The target was a CxxC motif-containing protein from Clostridia.

Target sequence: MIEKKTIICIGCPKGCSIKISHDGGSIQDISGYTCKKGLEYAQNELISPKRILTSTIKIKNGDPPLLPVKTKDAISKGKIFDCMKEICKIELQAPVALGTIVKSNIGGTGVDLVATNNISVKYAQLV

Starting nanobody, numbered sequentially along the chain: DVQLVESGGGLVQPGGSLRLSCAASESIEYYPPLAWYRQGPGEQRELVAVIIGDDLEDYADSVKGRFTISRDNAKNMVYLLMSNLRPEDTAVYYCNRPGMSPWGQGTQVTVSS

Here is the predicted structure of the unmutated complex.
């Protein structure tokens, strides 16, 4: 069955209205783009919608005791639960530095999970 | 710290429905990942559903098509609408942010004929 979808390209300031015809995920036609970035955006969005995953993990002796994390690159939306299952089991010990790779290949995505903040050791133990 | 309190559990027949609620003590608008977990008798707590932001959600395979997670930021609420319930869904259900402690008391769901 041929399905049609219209999307707005965000790859350049023109904001082209791109029309896509596809059959069960197989692209039949793409039109309305004015540049290569618009074409690539439309192809990627239809075939494999992707998002940056943000979350938190437990930090022992941290201040605060939660580490904000994100995937280094966008991941398939269909992988979110698998990633979250792994994330929910992770626990690290403070301190943790911004940019630390918390888990490589999170959820089998080929993408690393990284820290987005520094977490210091809880002060109550140092006084 | 945000406190999360679960409610809405109960006894229901197989095939029945329940809506669980999770009330937050503070605004949840800026806490994108919220999740429902469950723990059956003698089992480990397992992730059931996750919502990231307002409308990006995913589910364990065992509940896909039957459970729906949602959030209402204006009311500081997270919900789990459970339909077509089965005896294996019997558990204490918890709402939490990934990695956050302590856990709430949870809300018991019992599916029994």
């Amino acid at each position: 069955m041929i399905e049609k979808k219209t999307i707005i390209c965000i790859g350049c300031p023109k904001g082209c209205s791109i029309k896509i015809s596809h059959d069960g995920g197989s692209i039949q036609d793409i039109s309305g783009y004015t540049c290569k970035k618009g074409l690539e955006y439309a192809q990627n969005e239809l075939i494999s919608p992707k998002r940056i995953l943000t979350s938190t993990i437990k930090i022992k002796n941290g201040d605060p005791p939660l580490l904000p994390v994100k995937t280094k690159d966008a991941i398939s939306k269909g992988k979110i639960f698998d990633c979250m299952k792994e994330i929910c089991k992770i626990e690290l010990q403070a301190p943790v530095a911004l940019g630390t790779i918390v888990k490589s290949n999170i959820g089998g995505t080929g993408v690393d999970l990284v820290a987005t903040n520094n977490i210091s050791v809880k002060y109550a133990q140092l006084v | 710290d945000v406190q999360l309190v679960e409610s809405g559990g109960g006894l229901v027949q197989p095939g029945g429905s329940l809506r669980l609620s999770c009330a937050a003590s503070e605004s949840i608008e800026y806490y994108p990942p919220l999740a429902w977990y469950r723990q059956g008798p003698g089992e480990q707590r397992e992730l059931v559903a996750v919502i990231i932001g307002d409308d990006l959600e995913d589910y364990a395979d065992s509940v896909k098509g039957r459970f729906t997670i949602s959030r209402d930021n204006a009311k500081n609420m997270v919900y789990l609408l459970m339909s077509n319930l089965r005896p294996e869904d019997t558990a204490v259900y918890y709402c939490n942010r990934p990695g956050m402690s302590p856990w709430g008391q949870g809300t018991q769901v019992t599916v029994s004929s």

All structures and outcomes here are computed predictions, untested by experiment.

The first candidate changed the binder's D to Y at position 58 and M to W at position 100, and was predicted to be strongly deleterious. In CDR2, D58 had rested against the target's I80 and F81 and hydrogen-bonded to the F81 backbone; in CDR3, M100 had met the target's L66. No reliable complex emerged, perhaps because the rings were too bulky.

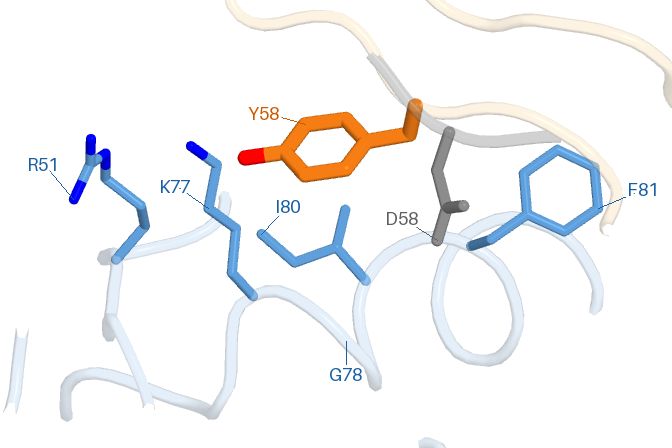
D to Y at position 58 near I80 and F81, with the old side chain gray, the new one orange and target residues blue. Throughout, dashed lines are the polar contacts of just the one model drawn; the description keeps to bonds found in a majority of the models.

Substituting E to T at position 57 and P to L at position 98 was predicted to be very harmful. E57 had no lasting target contact, but P98 had lain against the target's M84 and C88, with a backbone hydrogen bond to T56. The binder's placement became uncertain, leaving the cause unresolved.

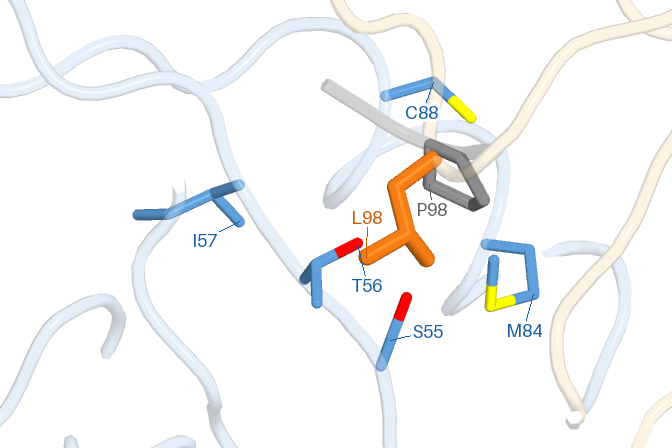
P to L at position 98, overlaid on the earlier pose beside T56, M84 and C88.

P to N at position 33 with Y to D at position 59 was predicted to be harmful. P33, in CDR1, had contacted the target's S55, while Y59 only grazed F81. Both replacements were more polar, but without a dependable model neither could be blamed.

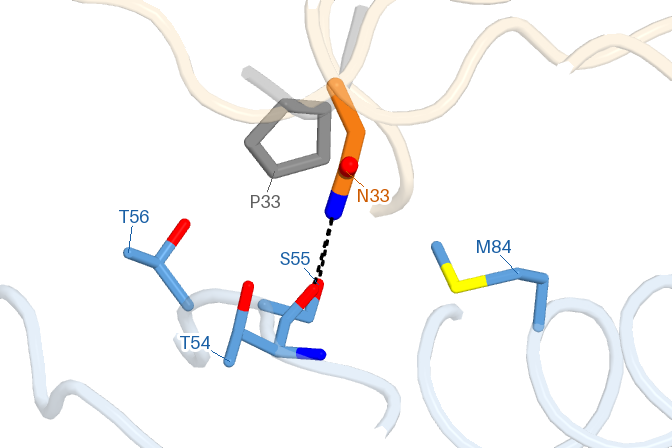
P to N at position 33, near S55 and M84.

The next pair, P to I at position 98 and M to Y at position 100, was predicted to be beneficial. I98 kept the backbone bond to the target's T56 and the contacts with M84 and C88, a patch plausibly suited to a branched hydrocarbon. Y100 only brushed L66. The binder's P32 gained contact with T56 and its I52 with M84, while its Y37 left C88. This candidate became the incumbent, the best design so far and the basis for further substitutions.

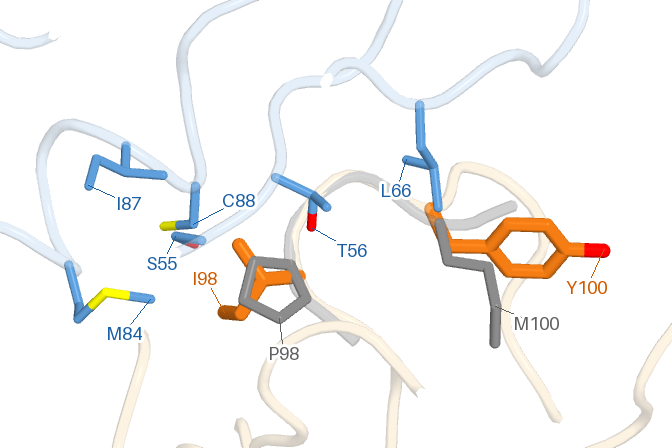
P to I at position 98 and M to Y at position 100, with T56, L66, M84 and C88.

D to P at position 58 and I to Q at position 98 were together predicted to be highly deleterious. The model found no convincing arrangement. Proline lacks the carboxylate that probably bonded to the target's F81 backbone, and glutamine brings a polar amide to the nonpolar M84 patch, so either could have contributed.

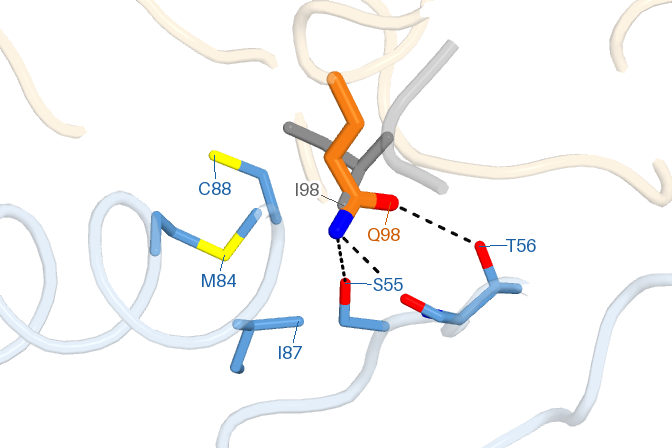
I to Q at position 98, near M84, I87 and C88.

In CDR3, G to Y at position 99 plus S to Y at position 101 was predicted to be severely harmful. G99 had skimmed the target's I57, K58 and L66, and S101 had hydrogen-bonded to K58. Large rings may have crowded this region, though no trustworthy complex was available to show it.

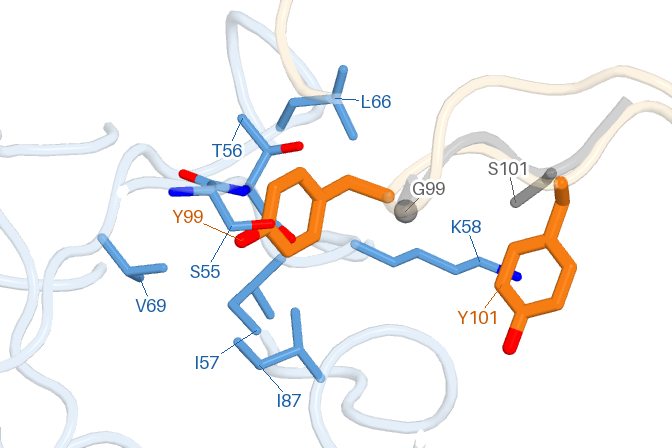
G to Y at position 99 and S to Y at position 101, overlaid on the earlier pose near I57, K58 and L66.

Changing P to H at position 32 and G to V at position 99 was predicted to be very deleterious. P32 had leaned on the target's T56, and G99 had sat near I57. Docking became unreliable, possibly because proline's rigidity or glycine's freedom had helped shape the loops.

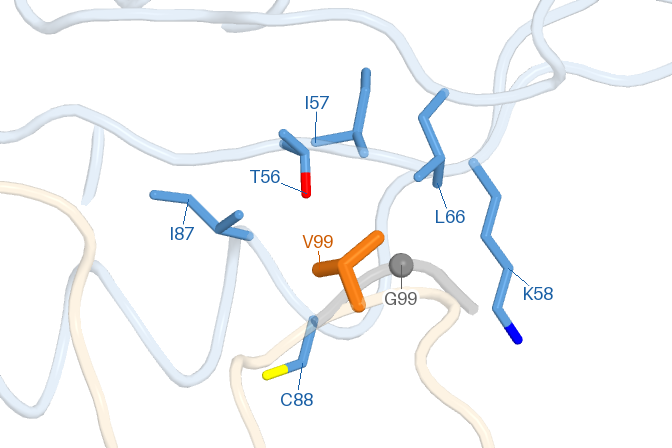
G to V at position 99, near I57, K58 and L66.

D to E at position 55 with Y to R at position 59 was predicted to be neutral, and the incumbent stayed. The binder's slight touch on the target's R51 disappeared, and R59 grazed F81 as Y59 had. Such marginal contacts apparently mattered little.

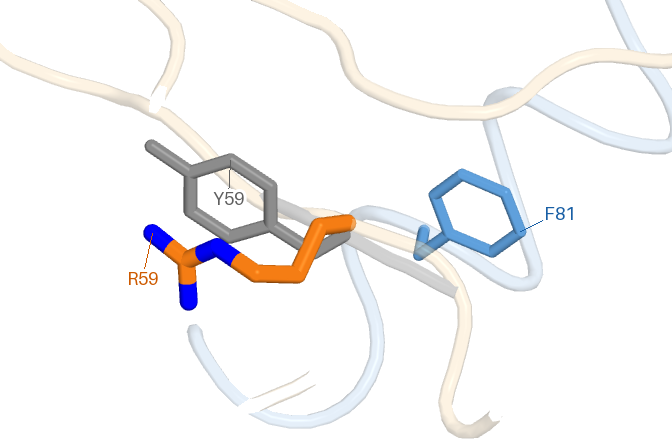
Y to R at position 59, beside F81.

For I to L at position 52 and Y to R at position 100, the predicted effect was strongly harmful. I52 had nestled against the target's L53 and M84, and Y100 had lain near L66. The first substitution was conservative, whereas the second added positive charge near a hydrophobic residue, but the uncertain complex could not separate them.

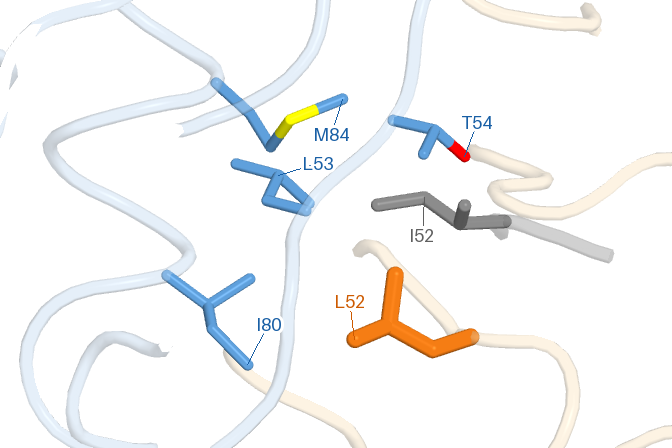
I to L at position 52, near L53, I80 and M84.

P to V at position 33 combined with I to L at position 52 was predicted to be helpful, and both were carried forward. V33 retained proline's contacts with the target's S55 and M84. L52 kept L53 and exchanged M84 for I80, while the binder's I98 gained I87 and its P32 lost T56. The nonpolar surfaces may have fitted better. Since leucine was accommodated here, R100 became the likelier culprit in the previous candidate.

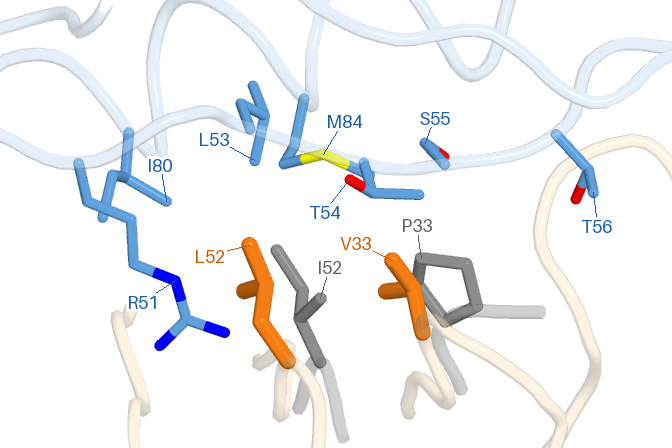
P to V at position 33 and I to L at position 52, with L53, S55, I80 and M84.

V to F at position 33 and Y to F at position 100 made a candidate predicted to be markedly deleterious. V33 had fitted against the target's S55 and M84, and Y100 now rested on L66. No credible binding mode remained; a ring at 33 may have been too large, although the lost hydroxyl at 100 could also have mattered.

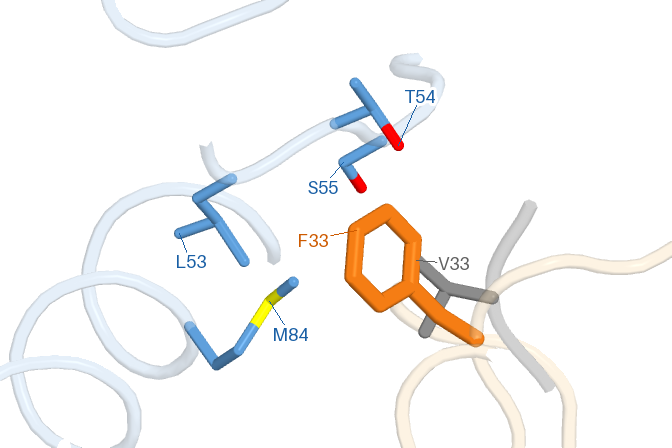
V to F at position 33, near S55 and M84.

In CDR2, D to G at position 55 and L to E at position 56 were predicted to be beneficial. D55 had by now formed a salt bridge with the target's R51, which glycine gave up. However, where L56 had simply lain against R51, K77 and I80, E56 formed salt bridges with R51 and K77 while still touching I80. An acid plausibly suited this basic patch better. The binder's Y37 and L47 also gained C88, and its L52 gained R51. Both substitutions entered the incumbent.

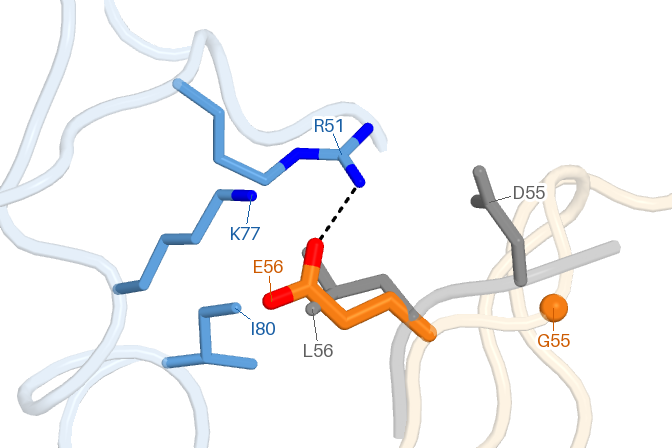
D to G at position 55 and L to E at position 56, with R51, K77 and I80.

D to S at position 54 with G to S at position 99 was predicted to be deleterious. S54 lost aspartate's salt bridge to the target's R51, while S99 pressed more closely on I57 and K58. The binder's L52 traded R51 for I80, and its Y37 and L47 lost C88. The added contacts apparently did not repay the losses.

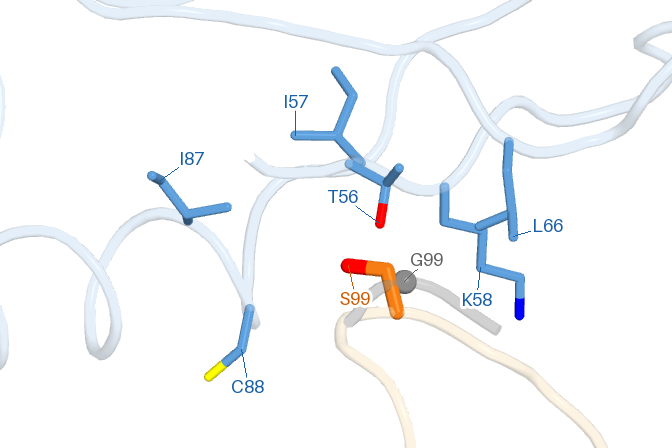
G to S at position 99, near I57 and K58.

A large harmful effect was predicted for L to I at position 52 with R to Y at position 97. L52 had contacted the target's R51 and L53, whereas R97 scarcely reached L66. The complex became ill-defined, which these contacts did not explain. Earlier incumbents had tolerated I52, casting some suspicion on Y97.

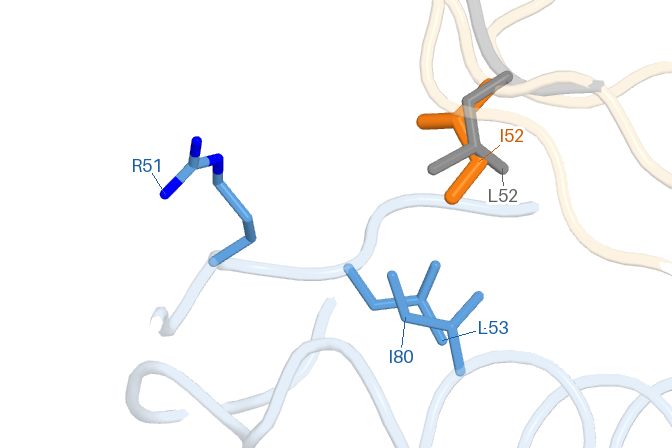
L to I at position 52, near R51, L53 and I80.

I to T at position 98 and G to Q at position 99 were predicted to be very harmful. T98 lost the backbone bond to the target's T56 and the close fit against M84, I87 and C88. Q99 reached C88 and K89 and hydrogen-bonded to the backbones of C88 and I90, while the binder's L52 gained I80 and its Y100 gained P65. New hydrogen bonds seemingly could not replace the hydrophobic anchor.

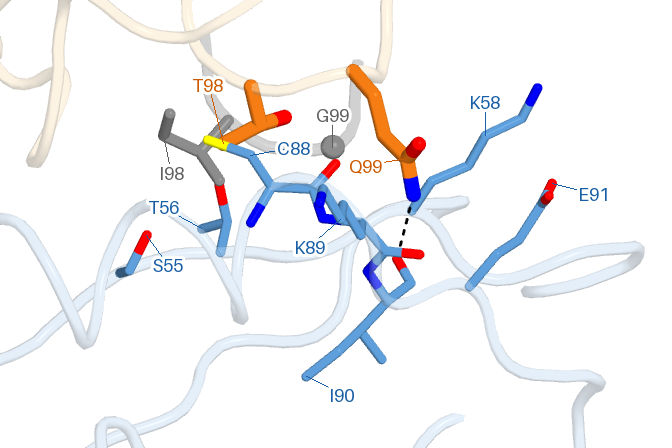
I to T at position 98 and G to Q at position 99, with T56, C88, K89 and I90.

Pairing D to N at position 54 with I to A at position 98 was predicted to be severely deleterious. Asparagine removed the charge that had paired with the target's R51, and alanine offered little to M84, I87 and C88. Either loss might explain why the binder no longer settled into a clear position.

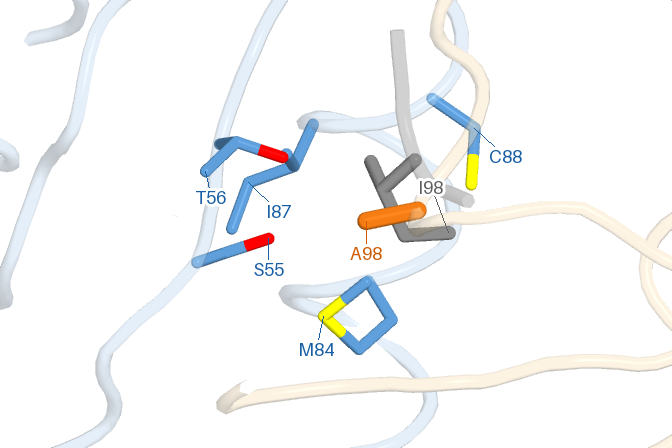
I to A at position 98, near M84, I87 and C88.

V to L at position 33 with S to R at position 101 was predicted to be highly harmful. V33 had sat against the target's S55 and M84, and S101 had lightly touched K58. The orientation was unresolved, but crowding at 33 and repulsion between arginine and K58 were both plausible.

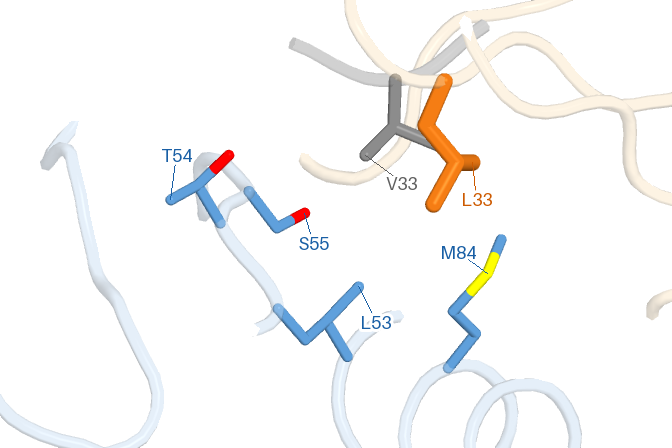
V to L at position 33, near S55 and M84.

E to G at position 56 and I to G at position 98 were predicted to be strongly deleterious. They removed the side chains that had bridged to the target's R51 and K77 and covered M84, I87 and C88. No well-defined complex remained.

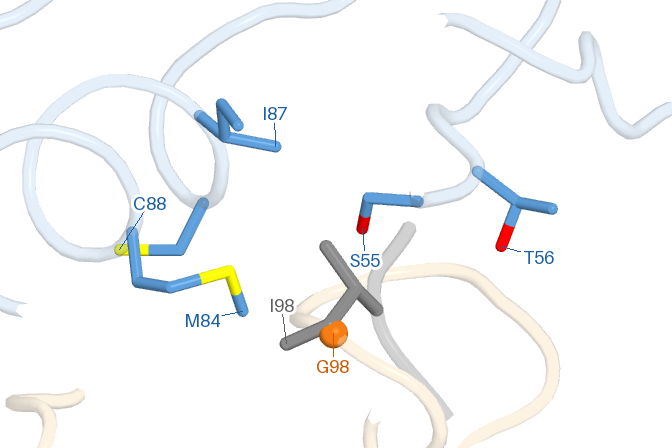
I to G at position 98, near M84, I87 and C88.

The best design overall, predicted to be far better than the start and with a confidently modelled interface, carried V33, L52, G55, E56, I98 and Y100.

Final sequence: DVQLVESGGGLVQPGGSLRLSCAASESIEYYPVLAWYRQGPGEQRELVAVILGDGEEDYADSVKGRFTISRDNAKNMVYLLMSNLRPEDTAVYYCNRIGYSPWGQGTQVTVSS

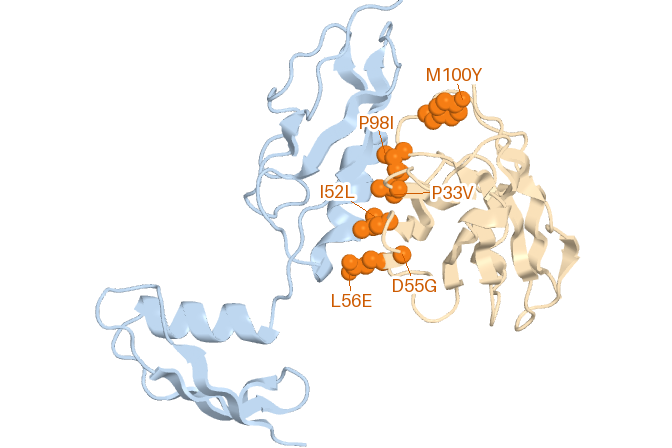
The final complex, with the target pale blue, the binder pale orange and the side chains that differ from the start as orange spheres.

Because substitutions came in pairs, individual preferences remained inferences. The predictions favored nonpolar coverage of the target's helical F81, M84, I87 and C88, supplied by the binder's I98 and its unchanged Y37, L47, V50 and A60, with I98 also bonding through its backbone to T56. They favored a compact valine at binder position 33, leucine at 52 against the target's L53, and tyrosine at 100 against L66. Acidic side chains suited binder positions 54 and 56, facing the target's R51 and K77, and 58, beside the F81 backbone.

The predictions argued against small or polar residues at binder position 98, larger ones at 33, replacing G99, adding positive charge at 100 or 101, and removing the acids at 54, 56 or 58.